# Single-residue variants of a minibinder against a TfoX/Sxy family protein

The target was a bacterial TfoX/Sxy family protein.

Target sequence: MQRIGSVRAKSMFGGHGIFLQGLMFGLIADCVLYFKVDQETEIEFKARGLEAFTYNKKGKEFKMSYYQAPEEALEDDEEMNLWANKAYGAALKAASKKRKK

Starting minibinder sequence: QPPGELTASDLEFIVLLVGHVATRALRNGASRKVKRRIVRRFRAAVEEVRRYASDPELRRETVDFILDMIEMLESN

Predicted complex (target, then binder):
């Protein structure tokens, strides 16, 4: 199993969060893996027909910045590393924006 | 789970799973007993967030979100 550093898993409510350096970049819910996206990478996920993680609040659907992992990432270790690195990059971008608040 | 400070990523994790579990429960027609179990766990999460989240804005937003999901479960 290839590693992209000291990856840690945290569990809650039957799901798992995937963290590196204290930043979450992956999520497993109902046996489906999701990767964090940014503005640029979201385009790649949408182009593949992958769906965003969503929830409903007051009758409205809200999209979270997590998308289903592509099938090739689940089937190949090199693809997994590529997609996970993109997800971690998105997490880093999100963290830098929140620091300005 | 660590009892120390909850980071922004920890709060995002909580929000994602709380929203997922609540939405799935309603989609699947969860029983009243199952919904009560979920609500109990969500209330415990509210207490954890209040105790360990240090950023006041993120703490409030996270607590409000969890309480909204509880209300959704209890009203449906």
């Amino acid at each position: 199993m290839q590693r992209i550093g000291s990856v840690r898993a945290k569990s809650m409510f039957g799901g798992h969060g995937i963290f590196l350096q204290g930043l979450m970049f992956g999520l497993i819910a109902d046996c489906v893996l999701y990767f964090k996206v940014d503005q640029e990478t979201e385009i790649e996920f949408k182009a593949r027909g992958l769906e965003a993680f969503t929830y409903n609040k007051k009758g409205k659907e809200f999209k979270m910045s997590y998308y289903q992992a592509p099938e090739e990432a689940l089937e190949d270790d090199e693809e997994m590393n590529l997609w996970a690195n993109k997800a971690y990059g998105a997490a880093l971008k999100a963290a830098s924006k929140k620091r300005k608040k | 789970q660590p009892p120390g400070e909850l980071t922004a990523s920890d709060l995002e994790f909580i929000v994602l799973l709380v929203g997922h579990v609540a939405t799935r429960a309603l989609r699947n027609g969860a029983s009243r007993k199952v919904k009560r179990r979920i609500v109990r766990r969500f209330r415990a999460a509210v207490e954890e967030v209040r105790r360990y989240a240090s950023d006041p804005e993120l703490r409030r937003e996270t607590v409000d979100f969890i309480l909204d999901m509880i209300e959704m479960l209890e009203s449906n």

All structures and binding effects described here were computed, and none was measured.

## Round 1: glutamate 12 to tryptophan

Swapping glutamate 12 to tryptophan, in the binder's first helix, loosened its predicted grip on the target. Glu12 had formed a salt bridge with target Lys36 and had rested against target Tyr66, to which it was hydrogen-bonded. Tryptophan lacks the charge for that bridge, but the variant could not be placed reliably, so its contacts were unknown. The starting design remained the incumbent.

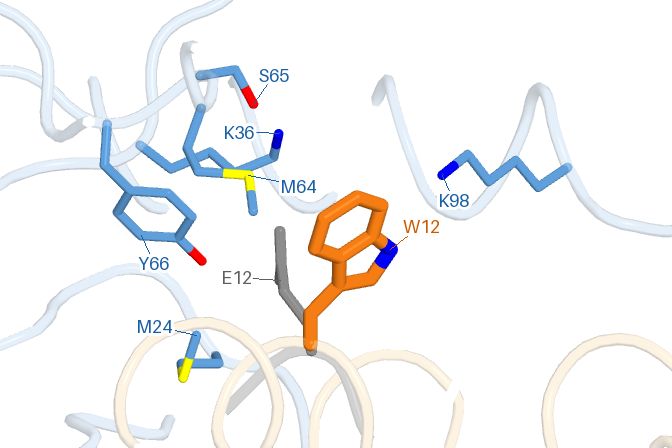
Glutamate 12 (gray) to tryptophan (orange), with target residues including Lys36 and Tyr66 in blue. In every panel, a dashed line is a polar contact in that particular model; the text goes by what most predictions agree on, which may be fewer bonds.

## Round 2: methionine 72 to glutamate

With methionine 72 changed to glutamate in the third helix, the binder was predicted to perform better than the incumbent. Met72 had only grazed target Asn56, whereas Glu72 lay against target Lys58 and hydrogen-bonded to its backbone. Binder Thr23 also gained contact with target Tyr55. A carboxylate probably suited this lysine-rich loop, offering both a hydrogen-bond acceptor and a complementary charge. The swap was carried forward.

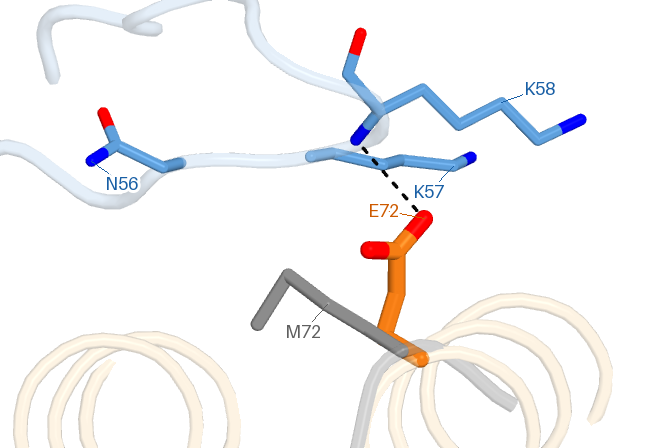
Methionine 72 to glutamate, beside target Asn56, Lys57 and Lys58.

## Round 3: leucine 16 to phenylalanine

Taken on its own, leucine 16 to phenylalanine in the first helix was predicted to disfavor binding strongly. Leu16 had sat among target Leu27, Phe53, Met64 and Tyr66. The ring kept these neighbors and reached target Tyr34, but binder Leu17 lost target Leu27, and binder Thr23 lost its packing with target Tyr55 and Asn56. The larger side chain may have propped the helix away from the surface. Leucine was retained.

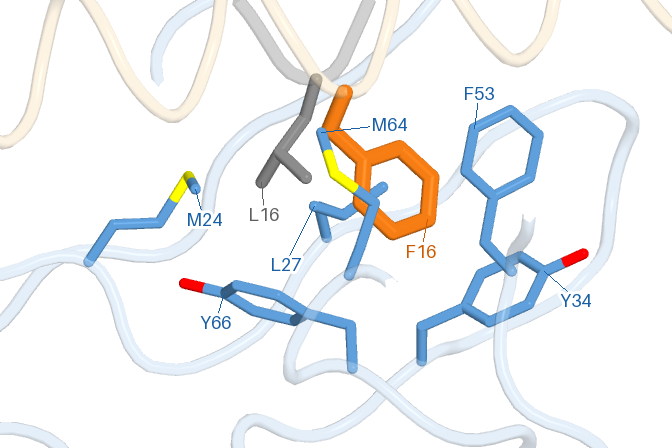
Leucine 16 to phenylalanine, among target Leu27, Tyr34, Phe53, Met64 and Tyr66.

## Round 4: glutamate 12 to isoleucine

Predicted affinity was reduced after the swap of glutamate 12 to isoleucine. The salt bridge to target Lys36 and the hydrogen bond to target Tyr66 gave way to a glancing contact with target Met24, and binder Glu72 lost its packing with target Lys58. Together with the tryptophan result, this suggested that hydrophobic surface could not replace the polar bonds made here. The incumbent stood.

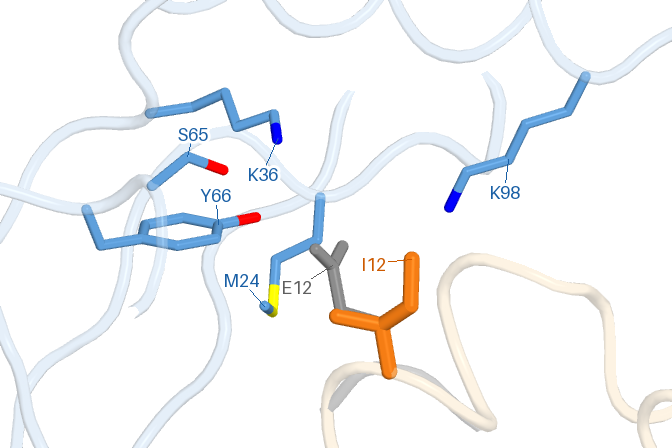
Glutamate 12 to isoleucine, near target Met24, Lys36 and Tyr66.

## Round 5: leucine 16 to isoleucine

With leucine 16 changed to isoleucine, the binder was expected to hold the target more loosely. Like leucine, Ile16 met target Leu27, Phe53, Met64 and Tyr66, but binder Leu17 again lost target Leu27. Isoleucine branches closer to the backbone, which may have been awkward where the helix lay close to the target. The swap was dropped.

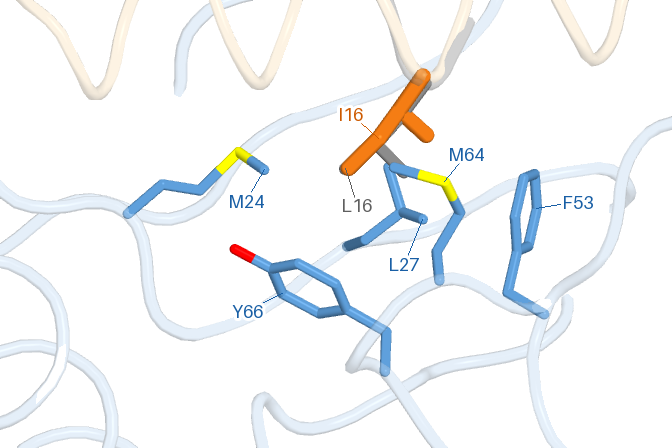
Leucine 16 to isoleucine, among target Leu27, Phe53, Met64 and Tyr66.

## Round 6: alanine 45 to lysine

Swapping alanine 45 to lysine, in the second helix, tightened the modelled grip. Ala45 had scarcely reached target Phe13, while Lys45 lay against both target Met12 and Phe13. No salt bridge appeared, so the benefit may have come from the long hydrocarbon stem of lysine covering these nonpolar residues. Binder Leu17 lost contact with target Phe13, as did binder Thr23 with target Tyr55, but the variant still became the incumbent.

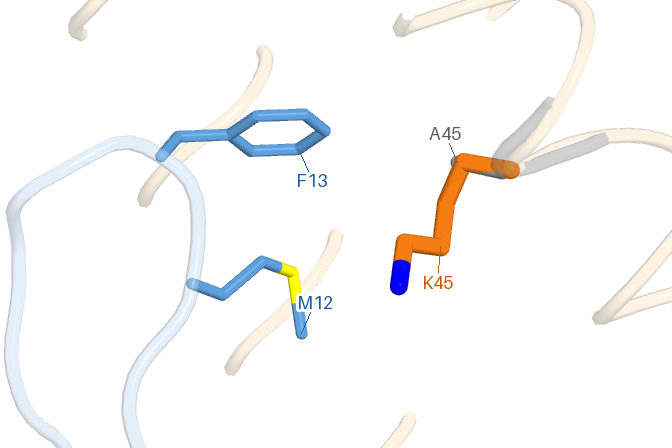
Alanine 45 to lysine, beside target Met12 and Phe13.

## Round 7: lysine 45 to glutamate

The lysine 45 to glutamate variant performed worse than the incumbent in the predictions. Glu45 kept the contact with target Met12 but gave up target Phe13. Being shorter, glutamate presumably covered less of this hydrophobic patch and brought its charge closer to it, although the effects of length and charge were not separated. Lys45 stayed.

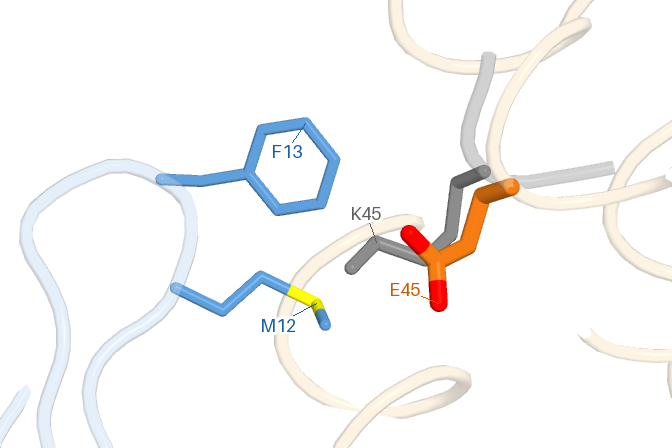
Lysine 45 to glutamate, beside target Met12 and Phe13.

## Round 8: phenylalanine 42 to asparagine

By itself, phenylalanine 42 to asparagine in the second helix was computed to disfavor binding heavily. Phe42 had leaned against target Phe13, whereas Asn42 made no persistent contact with the target. A small polar amide was probably a poor substitute for an aromatic ring in shielding that loop residue from water. The incumbent was kept.

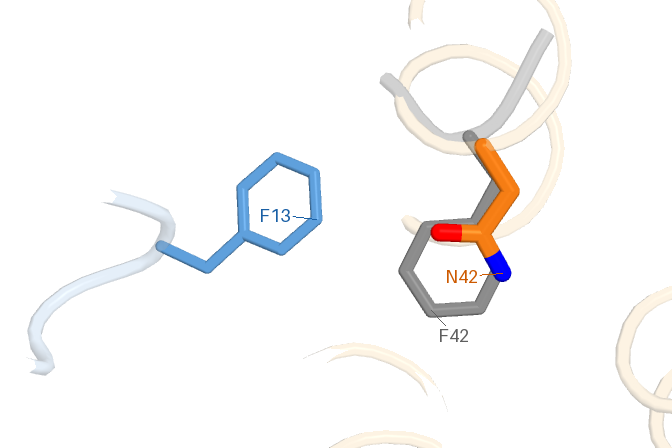
Phenylalanine 42 to asparagine, with target Phe13.

## Round 9: leucine 16 to alanine

Predicted affinity improved after the swap of leucine 16 to alanine. Ala16 no longer reached target Tyr66 but still touched target Leu27, Phe53 and Met64, and binder His20 gained packing against target Asp30. Read alongside the phenylalanine and isoleucine variants, this suggested a hydrophobic site with little room, where a methyl group let the helix settle more comfortably. Ala16 joined Glu72 and Lys45 in the incumbent.

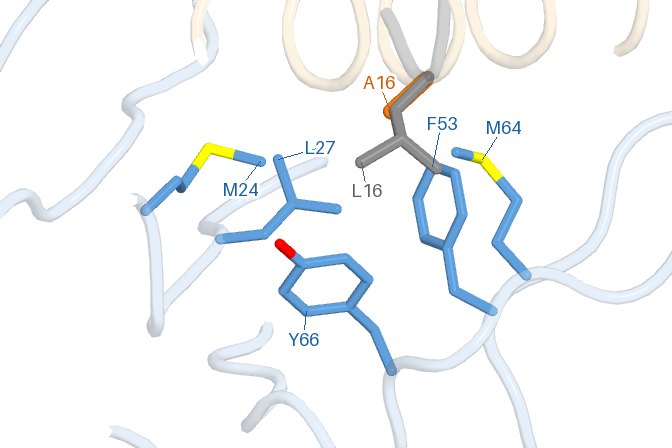
Leucine 16 to alanine, among target Leu27, Phe53, Met64 and Tyr66.

## Round 10: aspartate 64 to asparagine

With aspartate 64 changed to asparagine in the third helix, the variant was predicted to bind much like the incumbent. Neither side chain engaged the target consistently, so removing the charge presumably left the interface undisturbed. The swap was not adopted.

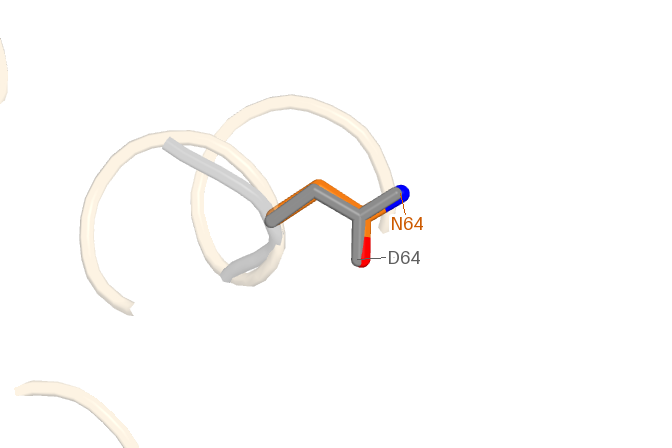
Aspartate 64 to asparagine, with no target residue near enough to be drawn.

## Round 11: glutamate 72 to tyrosine

The glutamate 72 to tyrosine variant had a looser computed grip than the incumbent. Both side chains lay along target Lys57 and Lys58, but the hydrogen bond moved from the backbone of target Lys58 to that of Gly59. Since packing and a hydrogen bond were still present, the loss of negative charge beside the lysines was a plausible cause. Glu72 was retained.

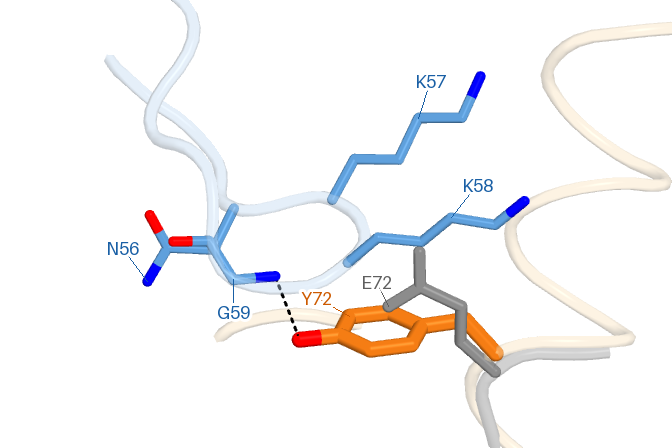
Glutamate 72 to tyrosine, near target Lys57, Lys58 and Gly59.

## Round 12: methionine 69 to aspartate

Changing methionine 69 to aspartate, in the third helix, gave a variant predicted to perform far worse than the incumbent. Met69 had rested against target Lys57. No dependable arrangement of the new complex emerged, so contacts could not explain the result. Aspartate is short and forms helices poorly, and either property might have outweighed any attraction to the lysine. The swap was discarded.

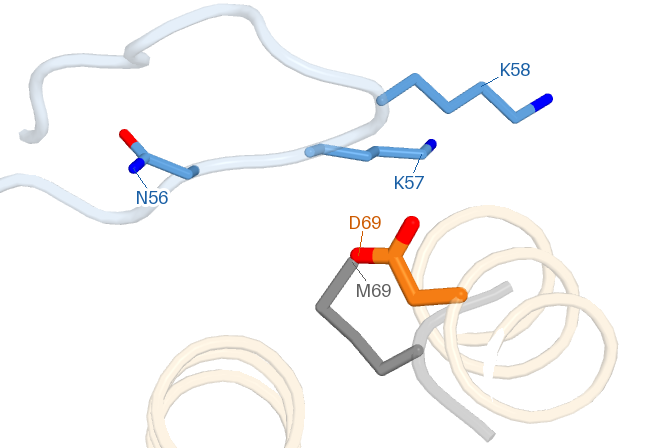
Methionine 69 to aspartate, with the variant laid onto the earlier design's pose beside target Asn56, Lys57 and Lys58.

## Round 13: glutamine 1 to asparagine

Taken alone, glutamine 1 to asparagine appeared neutral for predicted binding. Gln1, in the binder's N-terminal loop, had only brushed target Lys10, and the shorter Asn1 had no lasting partner. The chain end probably contributed little in either form, and the incumbent was unchanged.

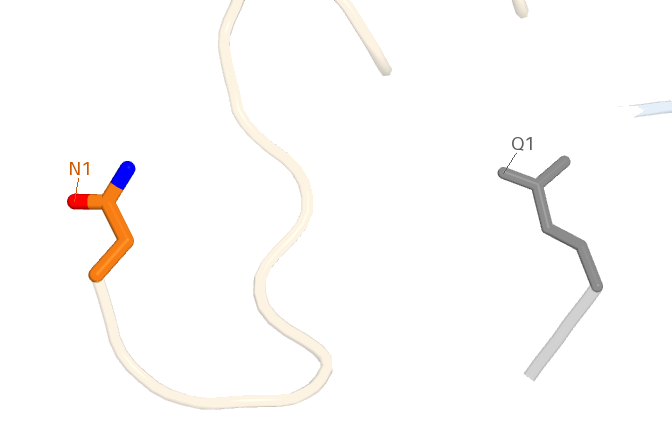
Glutamine 1 to asparagine, with the old binder laid onto the new pose and no target residue near enough to be drawn.

## Round 14: threonine 23 to leucine

Computed affinity fell sharply after the swap of threonine 23 to leucine in the first helix. Thr23 had touched target Asn56 and hydrogen-bonded to its backbone. Leu23, which has no hydroxyl, lay against target Tyr55 instead. Binder Glu72 lost its hydrogen bond to target Lys58, and binder Asp68 and Val18 lost packing with target Lys57 and Phe13, respectively.

New contacts from binder Glu12 to target Met64 and from binder Phe65 to target Phe62 did not compensate. Threonine may have helped hold the target loop where the third helix could engage it, and it was kept.

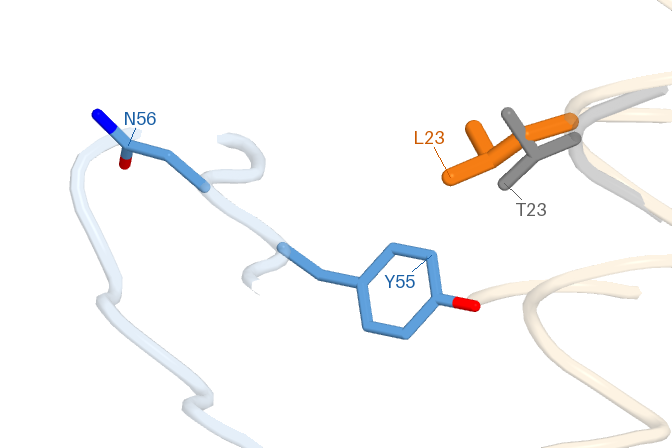
Threonine 23 to leucine, beside target Tyr55 and Asn56.

## Round 15: histidine 20 to isoleucine

With histidine 20 changed to isoleucine in the first helix, the variant was expected to bind about as well as the incumbent. His20 had contacted target Ala29, Asp30 and Phe53 and hydrogen-bonded to Asp30, while Ile20 kept only Phe53. The lost contacts did not account for the even outcome, though the hydrogen bond may have offered little advantage over bonding to water. His20 stayed.

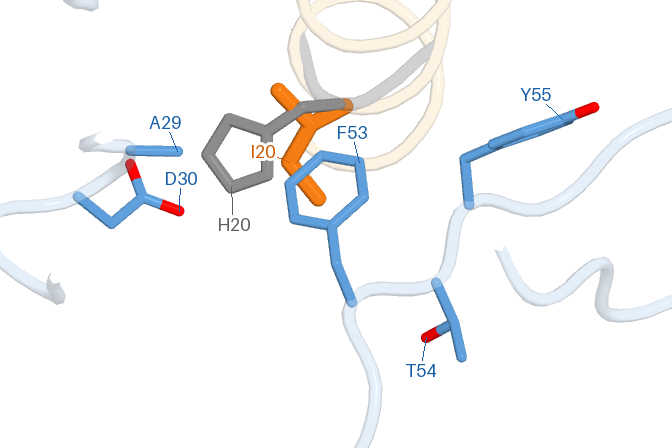
Histidine 20 to isoleucine, near target Ala29, Asp30 and Phe53.

## Round 16: phenylalanine 65 to aspartate

Swapping phenylalanine 65 to aspartate, in the third helix, weakened the predicted grip. Phe65 had lain against target Tyr55 and Lys57. Asp65 formed a salt bridge with that lysine, but binder Asp68 lost its own bridge to it. Binder Val15 and Thr23 gained contact with target Tyr55, and binder Glu12 with target Met64. The swap seemed to have sacrificed aromatic packing merely to move an ion pair, and it was not carried forward.

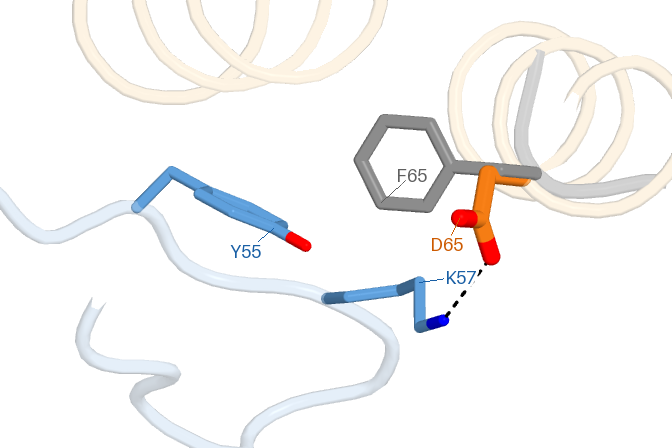
Phenylalanine 65 to aspartate, beside target Tyr55 and Lys57.

## Round 17: isoleucine 14 to phenylalanine

The isoleucine 14 to phenylalanine variant was modelled as performing on par with the incumbent. Either residue at this first-helix position met target Met12, and contact with target Phe13 passed from binder Val18 to Val21. The site apparently had room for a larger hydrophobic group but gained nothing from it. Ile14 was retained.

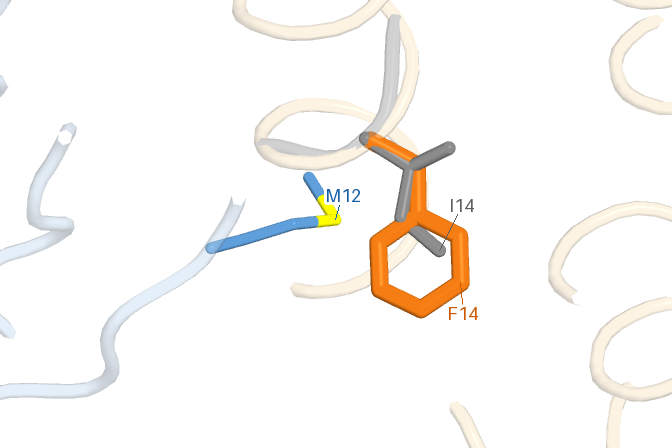
Isoleucine 14 to phenylalanine, with target Met12.

## Round 18: glutamate 72 to lysine

On its own, glutamate 72 to lysine was predicted to disfavor binding strongly. Glutamate's packing and backbone hydrogen bond disappeared, and Lys72 only skimmed target Lys57, Lys58 and Gly59, although binder Glu12 gained target Met64. Repulsion from the target's lysines was the likely cause, consistent with glutamate outranking methionine and with the smaller penalty for uncharged tyrosine. The incumbent stood.

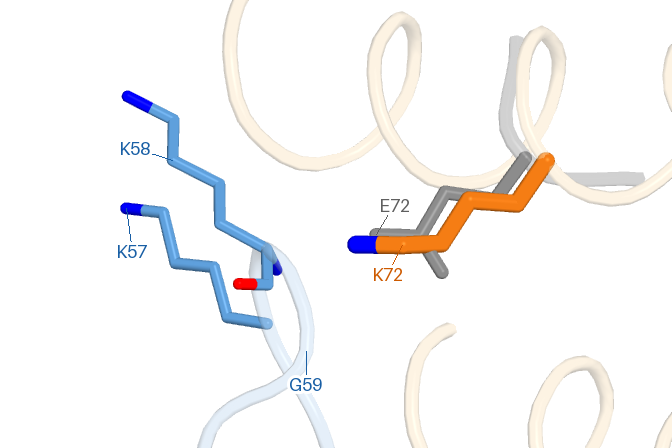
Glutamate 72 to lysine, near target Lys57, Lys58 and Gly59.

## Round 19: glycine 19 to isoleucine

Predicted affinity was greatly reduced after the swap of glycine 19 to isoleucine in the first helix. Gly19 had made only marginal contact with target Tyr55, whereas Ile19 pressed against target Phe53, Tyr55 and Met64. Binder Glu12 gained target Met64, and binder Val21 replaced Val18 against target Phe13. However, the hydrogen bonds from binder His20 to target Asp30 and from binder Thr23 to target Asn56 were lost. The added bulk probably wedged this part of the helix out of position, and the swap was rejected.

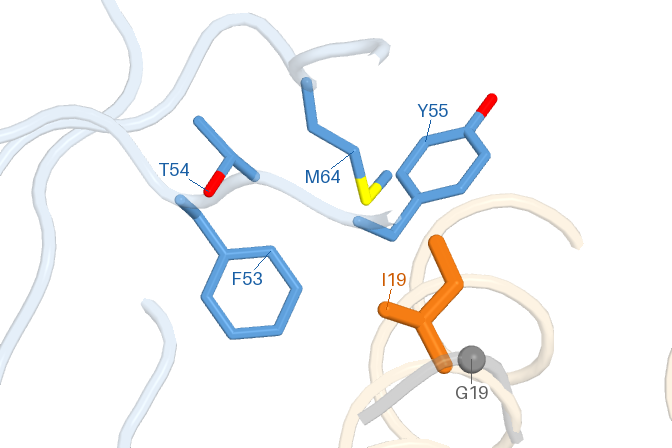
Glycine 19 to isoleucine, among target Phe53, Tyr55 and Met64.

## The design with Ala16, Lys45 and Glu72

The best design overall was the incumbent established in round 9, which combined methionine 72 to glutamate, alanine 45 to lysine and leucine 16 to alanine. It was predicted to bind far better than the starting design, and its interface was modelled with confidence.

Final sequence: QPPGELTASDLEFIVALVGHVATRALRNGASRKVKRRIVRRFRAKVEEVRRYASDPELRRETVDFILDMIEELESN

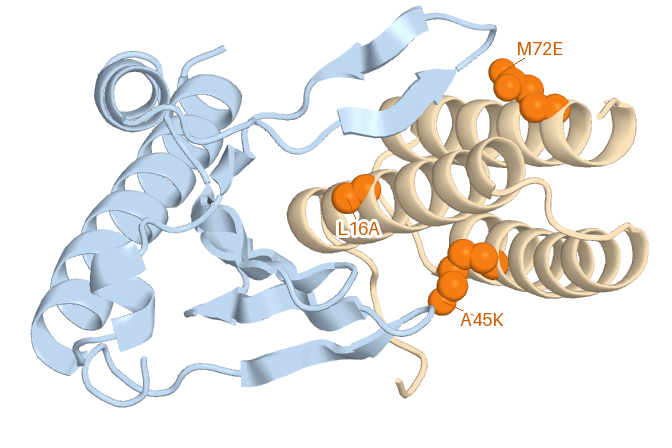
The whole final complex, with the target in pale blue, the binder in pale orange and the side chains that differ from the start as orange spheres.

## What the predictions favored

The binder's first helix carried the center of the interface. The predictions favored small residues there, Ala16 and Gly19, facing the hydrophobic surface around target Phe53 and Met64. They also favored polar anchors on either side: Glu12 for target Lys36 and Tyr66, and Thr23 for the backbone of target Asn56. Binder Phe13 made broad contact with the target's strands, and binder Asp10 and Arg24 formed salt bridges, but these positions were not varied.

On one flank, target Met12 and Phe13 were best served by the aromatic ring of binder Phe42 and the long side chain of binder Lys45. On the other, the target stretch from Tyr55 to Lys58 favored nonpolar packing from binder Phe65 and Met69, together with an acidic residue at binder position 72. The swaps tried at binder positions 1, 14, 20 and 64 made little predicted difference.

The predictions argued against bulk at binder positions 16 and 19, hydrophobic replacements at 12 and 23, short polar or acidic residues at 42, 45, 65 and 69, and positive charge at 72. Extra contacts at a swapped residue were a poor guide when its neighbors lost theirs, so the favored binder kept its central helix close to the target, its anchors intact and its charge complementary to the lysine-rich loop.